The target was 2-amino-4-hydroxy-6-hydroxymethyldihydropteridine diphosphokinase from Synechococcales.

Target sequence: MSSSVPVAVALGSNLGQPLRQLRWASQQLALLAEPGSYRCSPWFRSAPVGGPPGQDDYINGVALLRAHGDAGLFLQRLQRLEHLAGRRPGPRWGPRPLDLDLLWWGEQQATGPHLRLPHPRWRERSFVLAPLAALEPGLRAPGETRTMGQLLRDCPMARPTRLA

Starting antibody Fv, numbered sequentially along each chain: VH: EVQLQQSGAELVRPGASVKLSCTASGFDFDYFRMHWVKQRPEQGLEWIGRIKVVNGLTEYDPSFQGKATITADTSSNTAYLELSSLTSEDTAVYYCTRPLGRPSGTLGYWGQGTSVTVSS VL: DIQMTQSPASLSASVGETVTITCRASGNIDGDLAWYQQKQGKSPQLLVYNADTLADGVPSRFSGSGSGTQYSLKINSLQPEDFGSYYCQHSDFGYLLTFGGGTKLEVK

All structures and binding effects described here were computed, not measured.

## Design 1

In VH V53→E + VH R98→N, the valine's backbone had hydrogen-bonded to target R116, and the arginine to the backbone of target G50. The variant was predicted to be a greatly impaired binder. It could not be placed reliably, but asparagine may have been too short to reach G50.

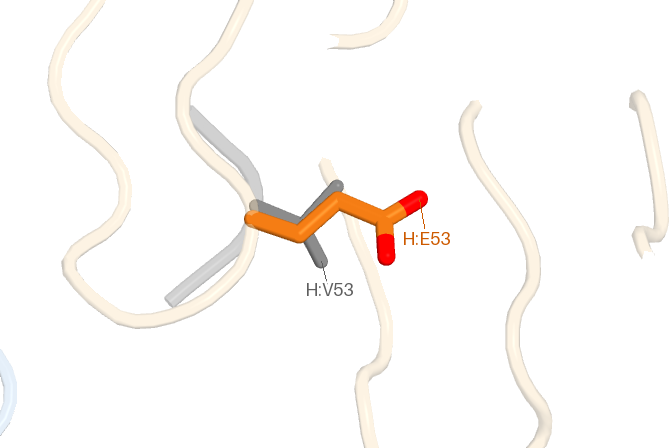
VH V53→E, with no target residue near enough to draw; close-ups show old side chains gray, new ones orange and target residues blue. Dashes in these pictures mark polar contacts in a single prediction; some don't hold up in repeat predictions, and the text doesn't count them.

## Design 2

VH R102→H + VH P103→T changed an arginine paired with target D101 and a proline lying against target Y58, P97 and D99. Together they were predicted to reduce affinity. The pose was uncertain; mostly neutral histidine would probably serve an acidic site less well.

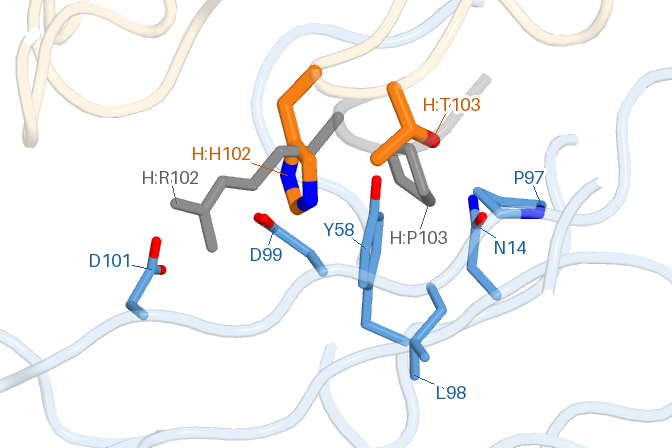
VH R102→H + VH P103→T with target Y58, P97, D99 and D101.

## Design 3

VH V53→D + VH N55→L revisited the valine bonded to target R116 and replaced an asparagine touching target L75. Predicted affinity fell steeply, and no dependable pose emerged. Both acids tried at VH 53 had fared badly, suggesting that charge was unwelcome there, though neither was tested alone.

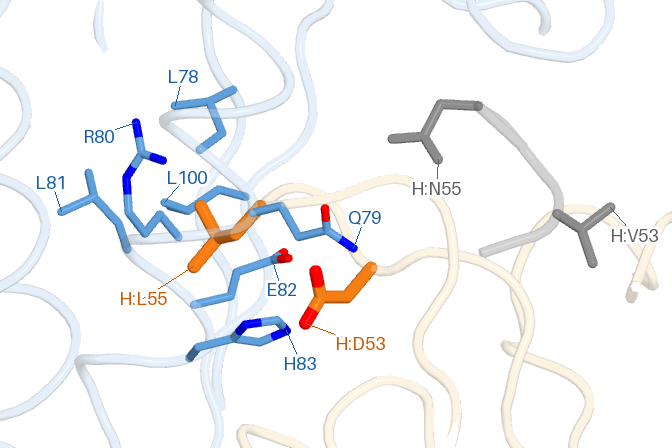
VH V53→D + VH N55→L, laid onto the earlier pose, with target Q79, E82 and H83.

## Design 4

In VH F32→L + VH K52→S, the phenylalanine had rested against target G50, while the lysine bridged target E82 and D101 and bonded to the L100 backbone. Modelled engagement was far weaker than for the best design so far. The placement was unreliable, but small, uncharged serine could hardly have maintained the lysine's network.

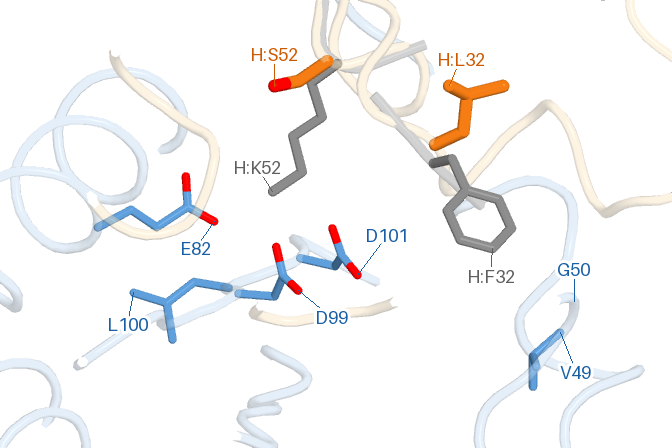
VH F32→L + VH K52→S, laid onto the earlier pose, with target G50, E82 and D101.

## Design 5

VH Y31→M + VL D30→L replaced a tyrosine set against target V49, R125 and F127, and an aspartate that lay along target R92 to G94 and bonded to the W93 backbone. The predicted verdict was an impaired binder. With the pose unresolved, losing either the aromatic face or the hydrogen bond was a plausible cause.

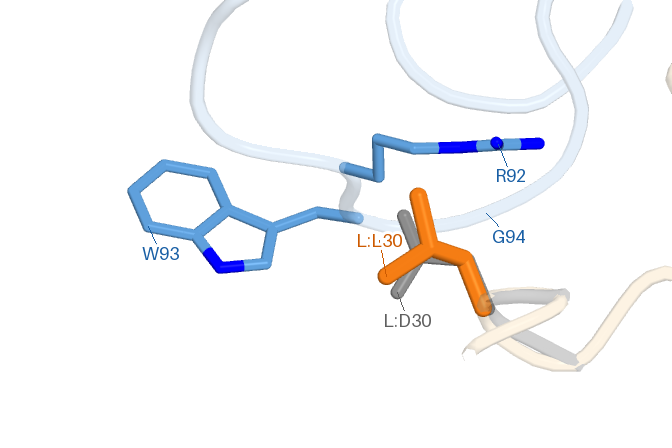
VL D30→L, laid onto the earlier pose, with target R92, W93 and G94.

## Design 6

VH D30→L + VL D30→I + VL F93→W altered an aspartate paired with target R121 and R125, the aspartate beside target W93, and a phenylalanine covering target G86, R92 and P95 to P97. The combination was computed to reduce affinity sharply. No trustworthy complex resulted, perhaps because hydrocarbon side chains could not supply the aspartates' polar bonds.

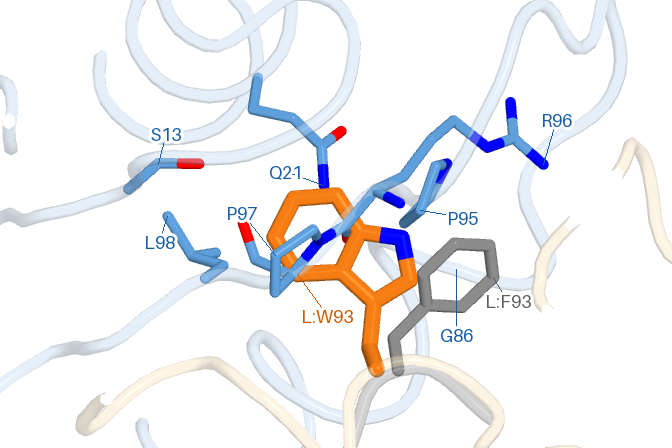
VL F93→W, laid onto the earlier pose, with target G86, P95, R96 and P97.

## Design 7

VH Y31→W + VL F93→M + VL Y95→G changed the aromatics facing target V49, R125 and F127, target P95 and its surroundings, and target H83, respectively. Predicted affinity rose, and all three substitutions were carried forward.

VH W31 kept the tyrosine's partners, whereas VL M93 made no lasting contact, VL G95 only grazed target R87, and VH P103 left target D99. The broader indole may have covered its patch better, but the contacts did not explain the gain.

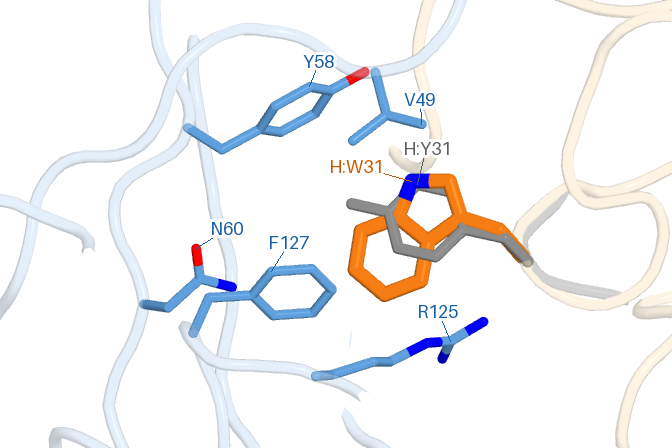
VH Y31→W with target V49, Y58, R125 and F127.

## Design 8

In VH E59→L + VL D92→P, the glutamate had hydrogen-bonded to target Q79, and the aspartate now only brushed target G86 and R92. Predicted engagement dropped far below that of the best design so far. The pose was doubtful; leucine could not keep the hydrogen bond, and proline may have distorted CDR-L3.

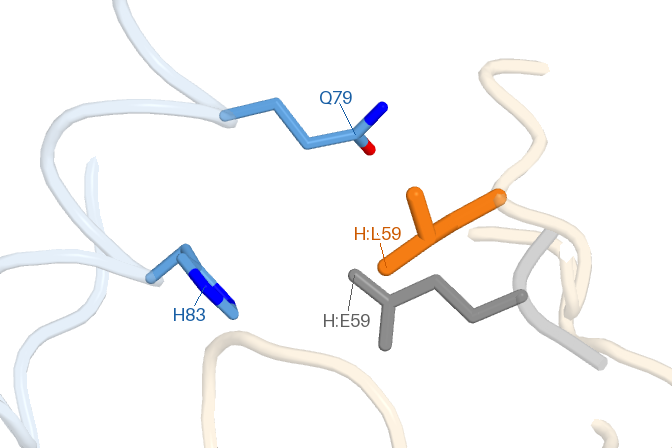
VH E59→L with target Q79 and H83.

## Design 9

VH R33→N + VH P103→L + VL N50→K replaced an arginine bridging target E82 and D99, a proline against target N14, Y58 and P97, and an asparagine skimming target L15 and P95. The variant was modelled as an impaired binder.

VH L103 additionally reached target S13 and D99, and VL K50 paired with target D56. However, VH N33 held no stable contact, and VL D30 and D32 slipped from target G94 and P95. These losses probably outweighed the additions.

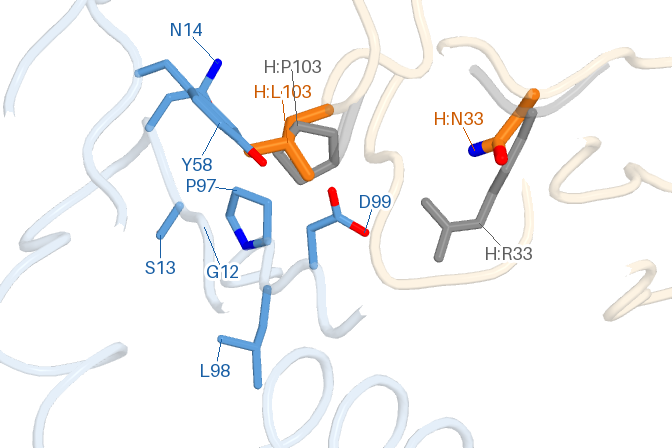
VH R33→N + VH P103→L with target S13, N14, Y58, P97 and D99.

## Design 10

VH E59→T + VH R102→Y changed the glutamate bonded to target Q79 and the arginine then paired with target D99 and D101. The pair was predicted to be strongly affinity-reducing. Although the geometry was uncertain, tyrosine, like histidine before it, would have left those acids short of a positive partner.

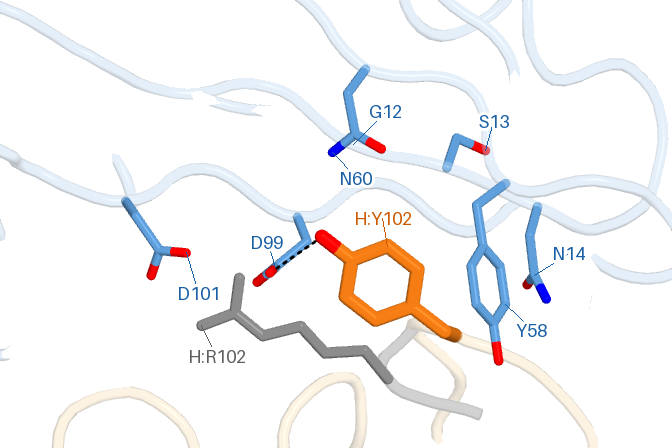
VH R102→Y with target Y58, D99 and D101.

## Design 11

VH D28→E + VH D30→E + VL N50→D lengthened both acids paired with target R121 and R125, and charged the asparagine near target L15 and P95. Expected affinity went far down, with no convincing pose. The salt bridges may have required aspartate's shorter reach, or the added VL charge may have been unfavorable.

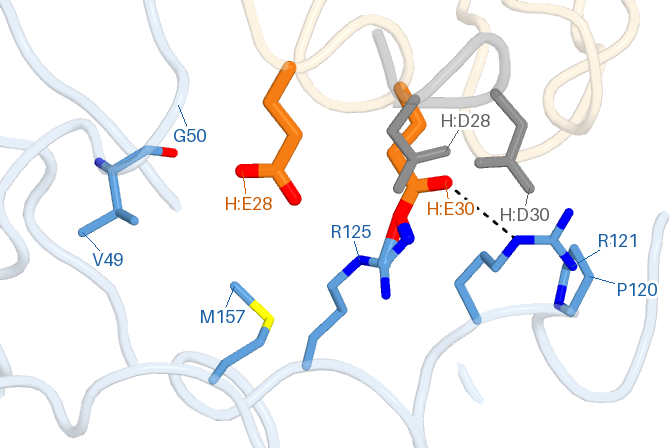
VH D28→E + VH D30→E with target R121 and R125.

## Design 12

VL D92→Q + VL G95→Y involved residues in only faint contact with the target, the aspartate at G86 and R92 and the glycine at R87. Modelled engagement improved on the best design so far, and both substitutions were kept.

The restored tyrosine lay against target R87, rather than H83 as at the start. VL Q92 merely grazed target G86, and VH P103 left target N14. An aromatic ring beside arginine is often favorable and may have supplied the gain.

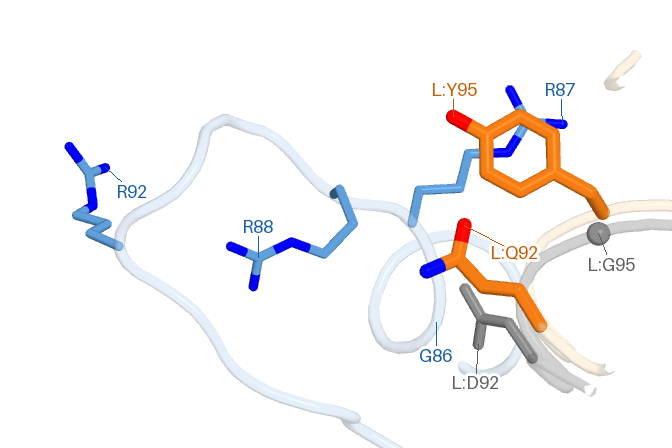
VL D92→Q + VL G95→Y with target G86, R87 and R92.

## Design 13

In VH K52→R + VL G94→P, the lysine had bridged target E82 and D101, and the glycine's backbone had bonded to target R87. The prediction was a severely impaired binder. No pose was credible. Arginine preserved the charge but may have fitted poorly, while proline would have restricted a backbone engaged with the target.

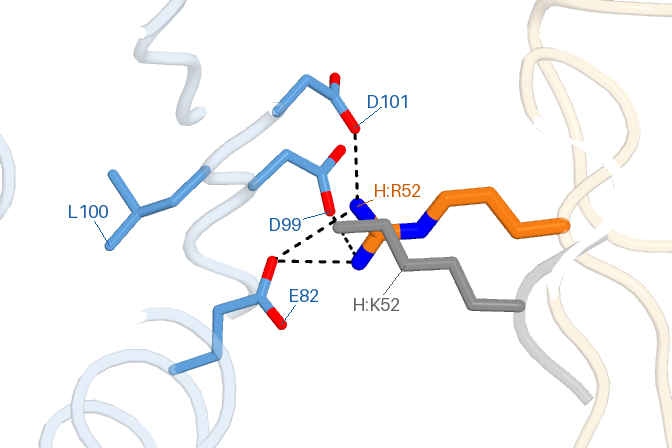
VH K52→R with target E82, D99, L100 and D101.

## Design 14

VH L100→Y + VL D32→V replaced a leucine whose backbone bonded to target Q55 and an aspartate touching target P95. The change was predicted to enhance affinity, and both substitutions were retained.

VH Y100 gave up the Q55 bond and settled against target P52, while VL V32 covered target G94 and P95. Elsewhere, VL D1 paired with target R87, and VL Q92 contacted target R96 and bonded to its backbone. Aromatic and aliphatic surfaces probably suited these proline-containing loops, though neither substitution was isolated.

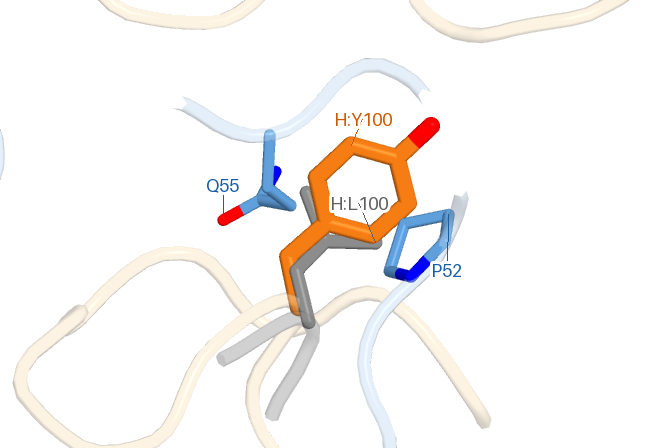
VH L100→Y with target P52 and Q55.

## Design 15

VH G56→S + VH P103→K changed a glycine whose backbone bonded to target H114 and the proline against target Y58, P97 and D99. Predicted affinity fell sharply.

VH S56 bonded to the target's P113 backbone and R116, and VH K103 left target Y58 but paired with target E82. These seemingly favorable contacts did not explain the decline; the loops may have depended on glycine's freedom or proline's rigidity.

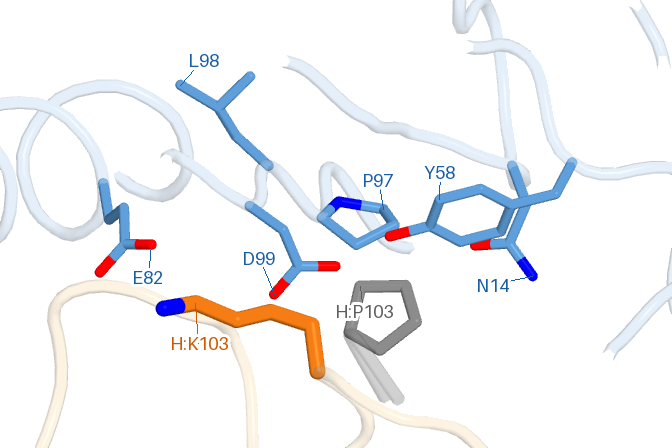
VH P103→K with target Y58, E82, P97, L98 and D99.

## Design 16

In VH V54→T + VL N50→M, the valine had lain against target H119 and P120, its backbone bonded to R116, and the asparagine had touched target P95. Computed engagement was far poorer than for the best design so far. The pose remained unsettled, but threonine may have put a hydroxyl where a nonpolar group fitted better.

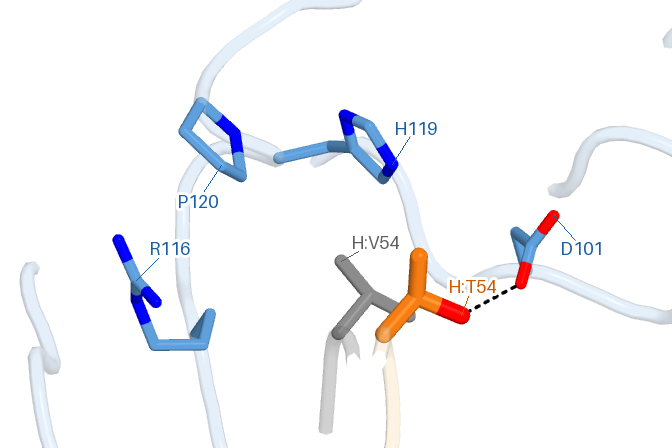
VH V54→T with target R116, H119 and P120.

## What the predictions favored

The best overall was design 14, which differed from the start by VH Y31→W + VH L100→Y + VL D32→V + VL D92→Q + VL F93→M. Its predicted binding was far better than the starting design's, with moderate confidence in the interface.

Final sequence: VH: EVQLQQSGAELVRPGASVKLSCTASGFDFDWFRMHWVKQRPEQGLEWIGRIKVVNGLTEYDPSFQGKATITADTSSNTAYLELSSLTSEDTAVYYCTRPYGRPSGTLGYWGQGTSVTVSS VL: DIQMTQSPASLSASVGETVTITCRASGNIDGVLAWYQQKQGKSPQLLVYNADTLADGVPSRFSGSGSGTQYSLKINSLQPEDFGSYYCQHSQMGYLLTFGGGTKLEVK

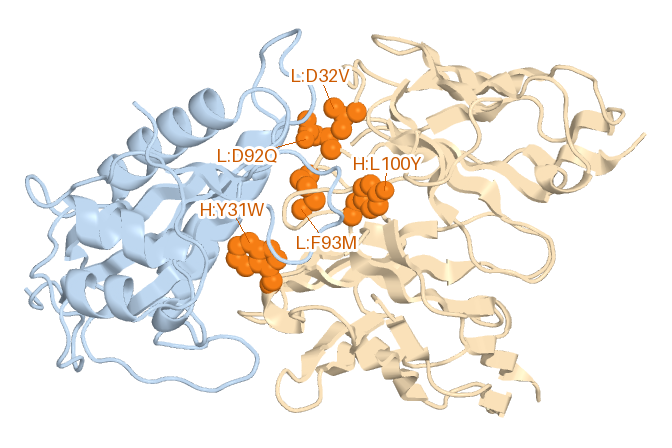
The whole final complex, with the target pale blue, the binder pale orange and side chains differing from the start as orange spheres.

Because substitutions always came in groups, individual preferences remained inferences. The predictions favored matched charges: VH R33, K52 and R102 against the target's acidic E82, D99 and D101, and aspartates at VH 28 and 30 against target R121 and R125. Around these, they favored aromatics at VH 31, VH 100 and VL 95, facing target F127, P52 and R87 respectively. Compact nonpolar side chains suited VL 32, VH 54 and VH 103, beside target P95, P120 and P97, while hydrogen-bonding ones suited VH 59, VL 30 and VL 92.

The predictions argued against neutralizing or resizing the central charged residues, placing acids at VH 53, introducing proline at VL 92 or 94, and replacing VH G56 or P103, even when new contacts appeared.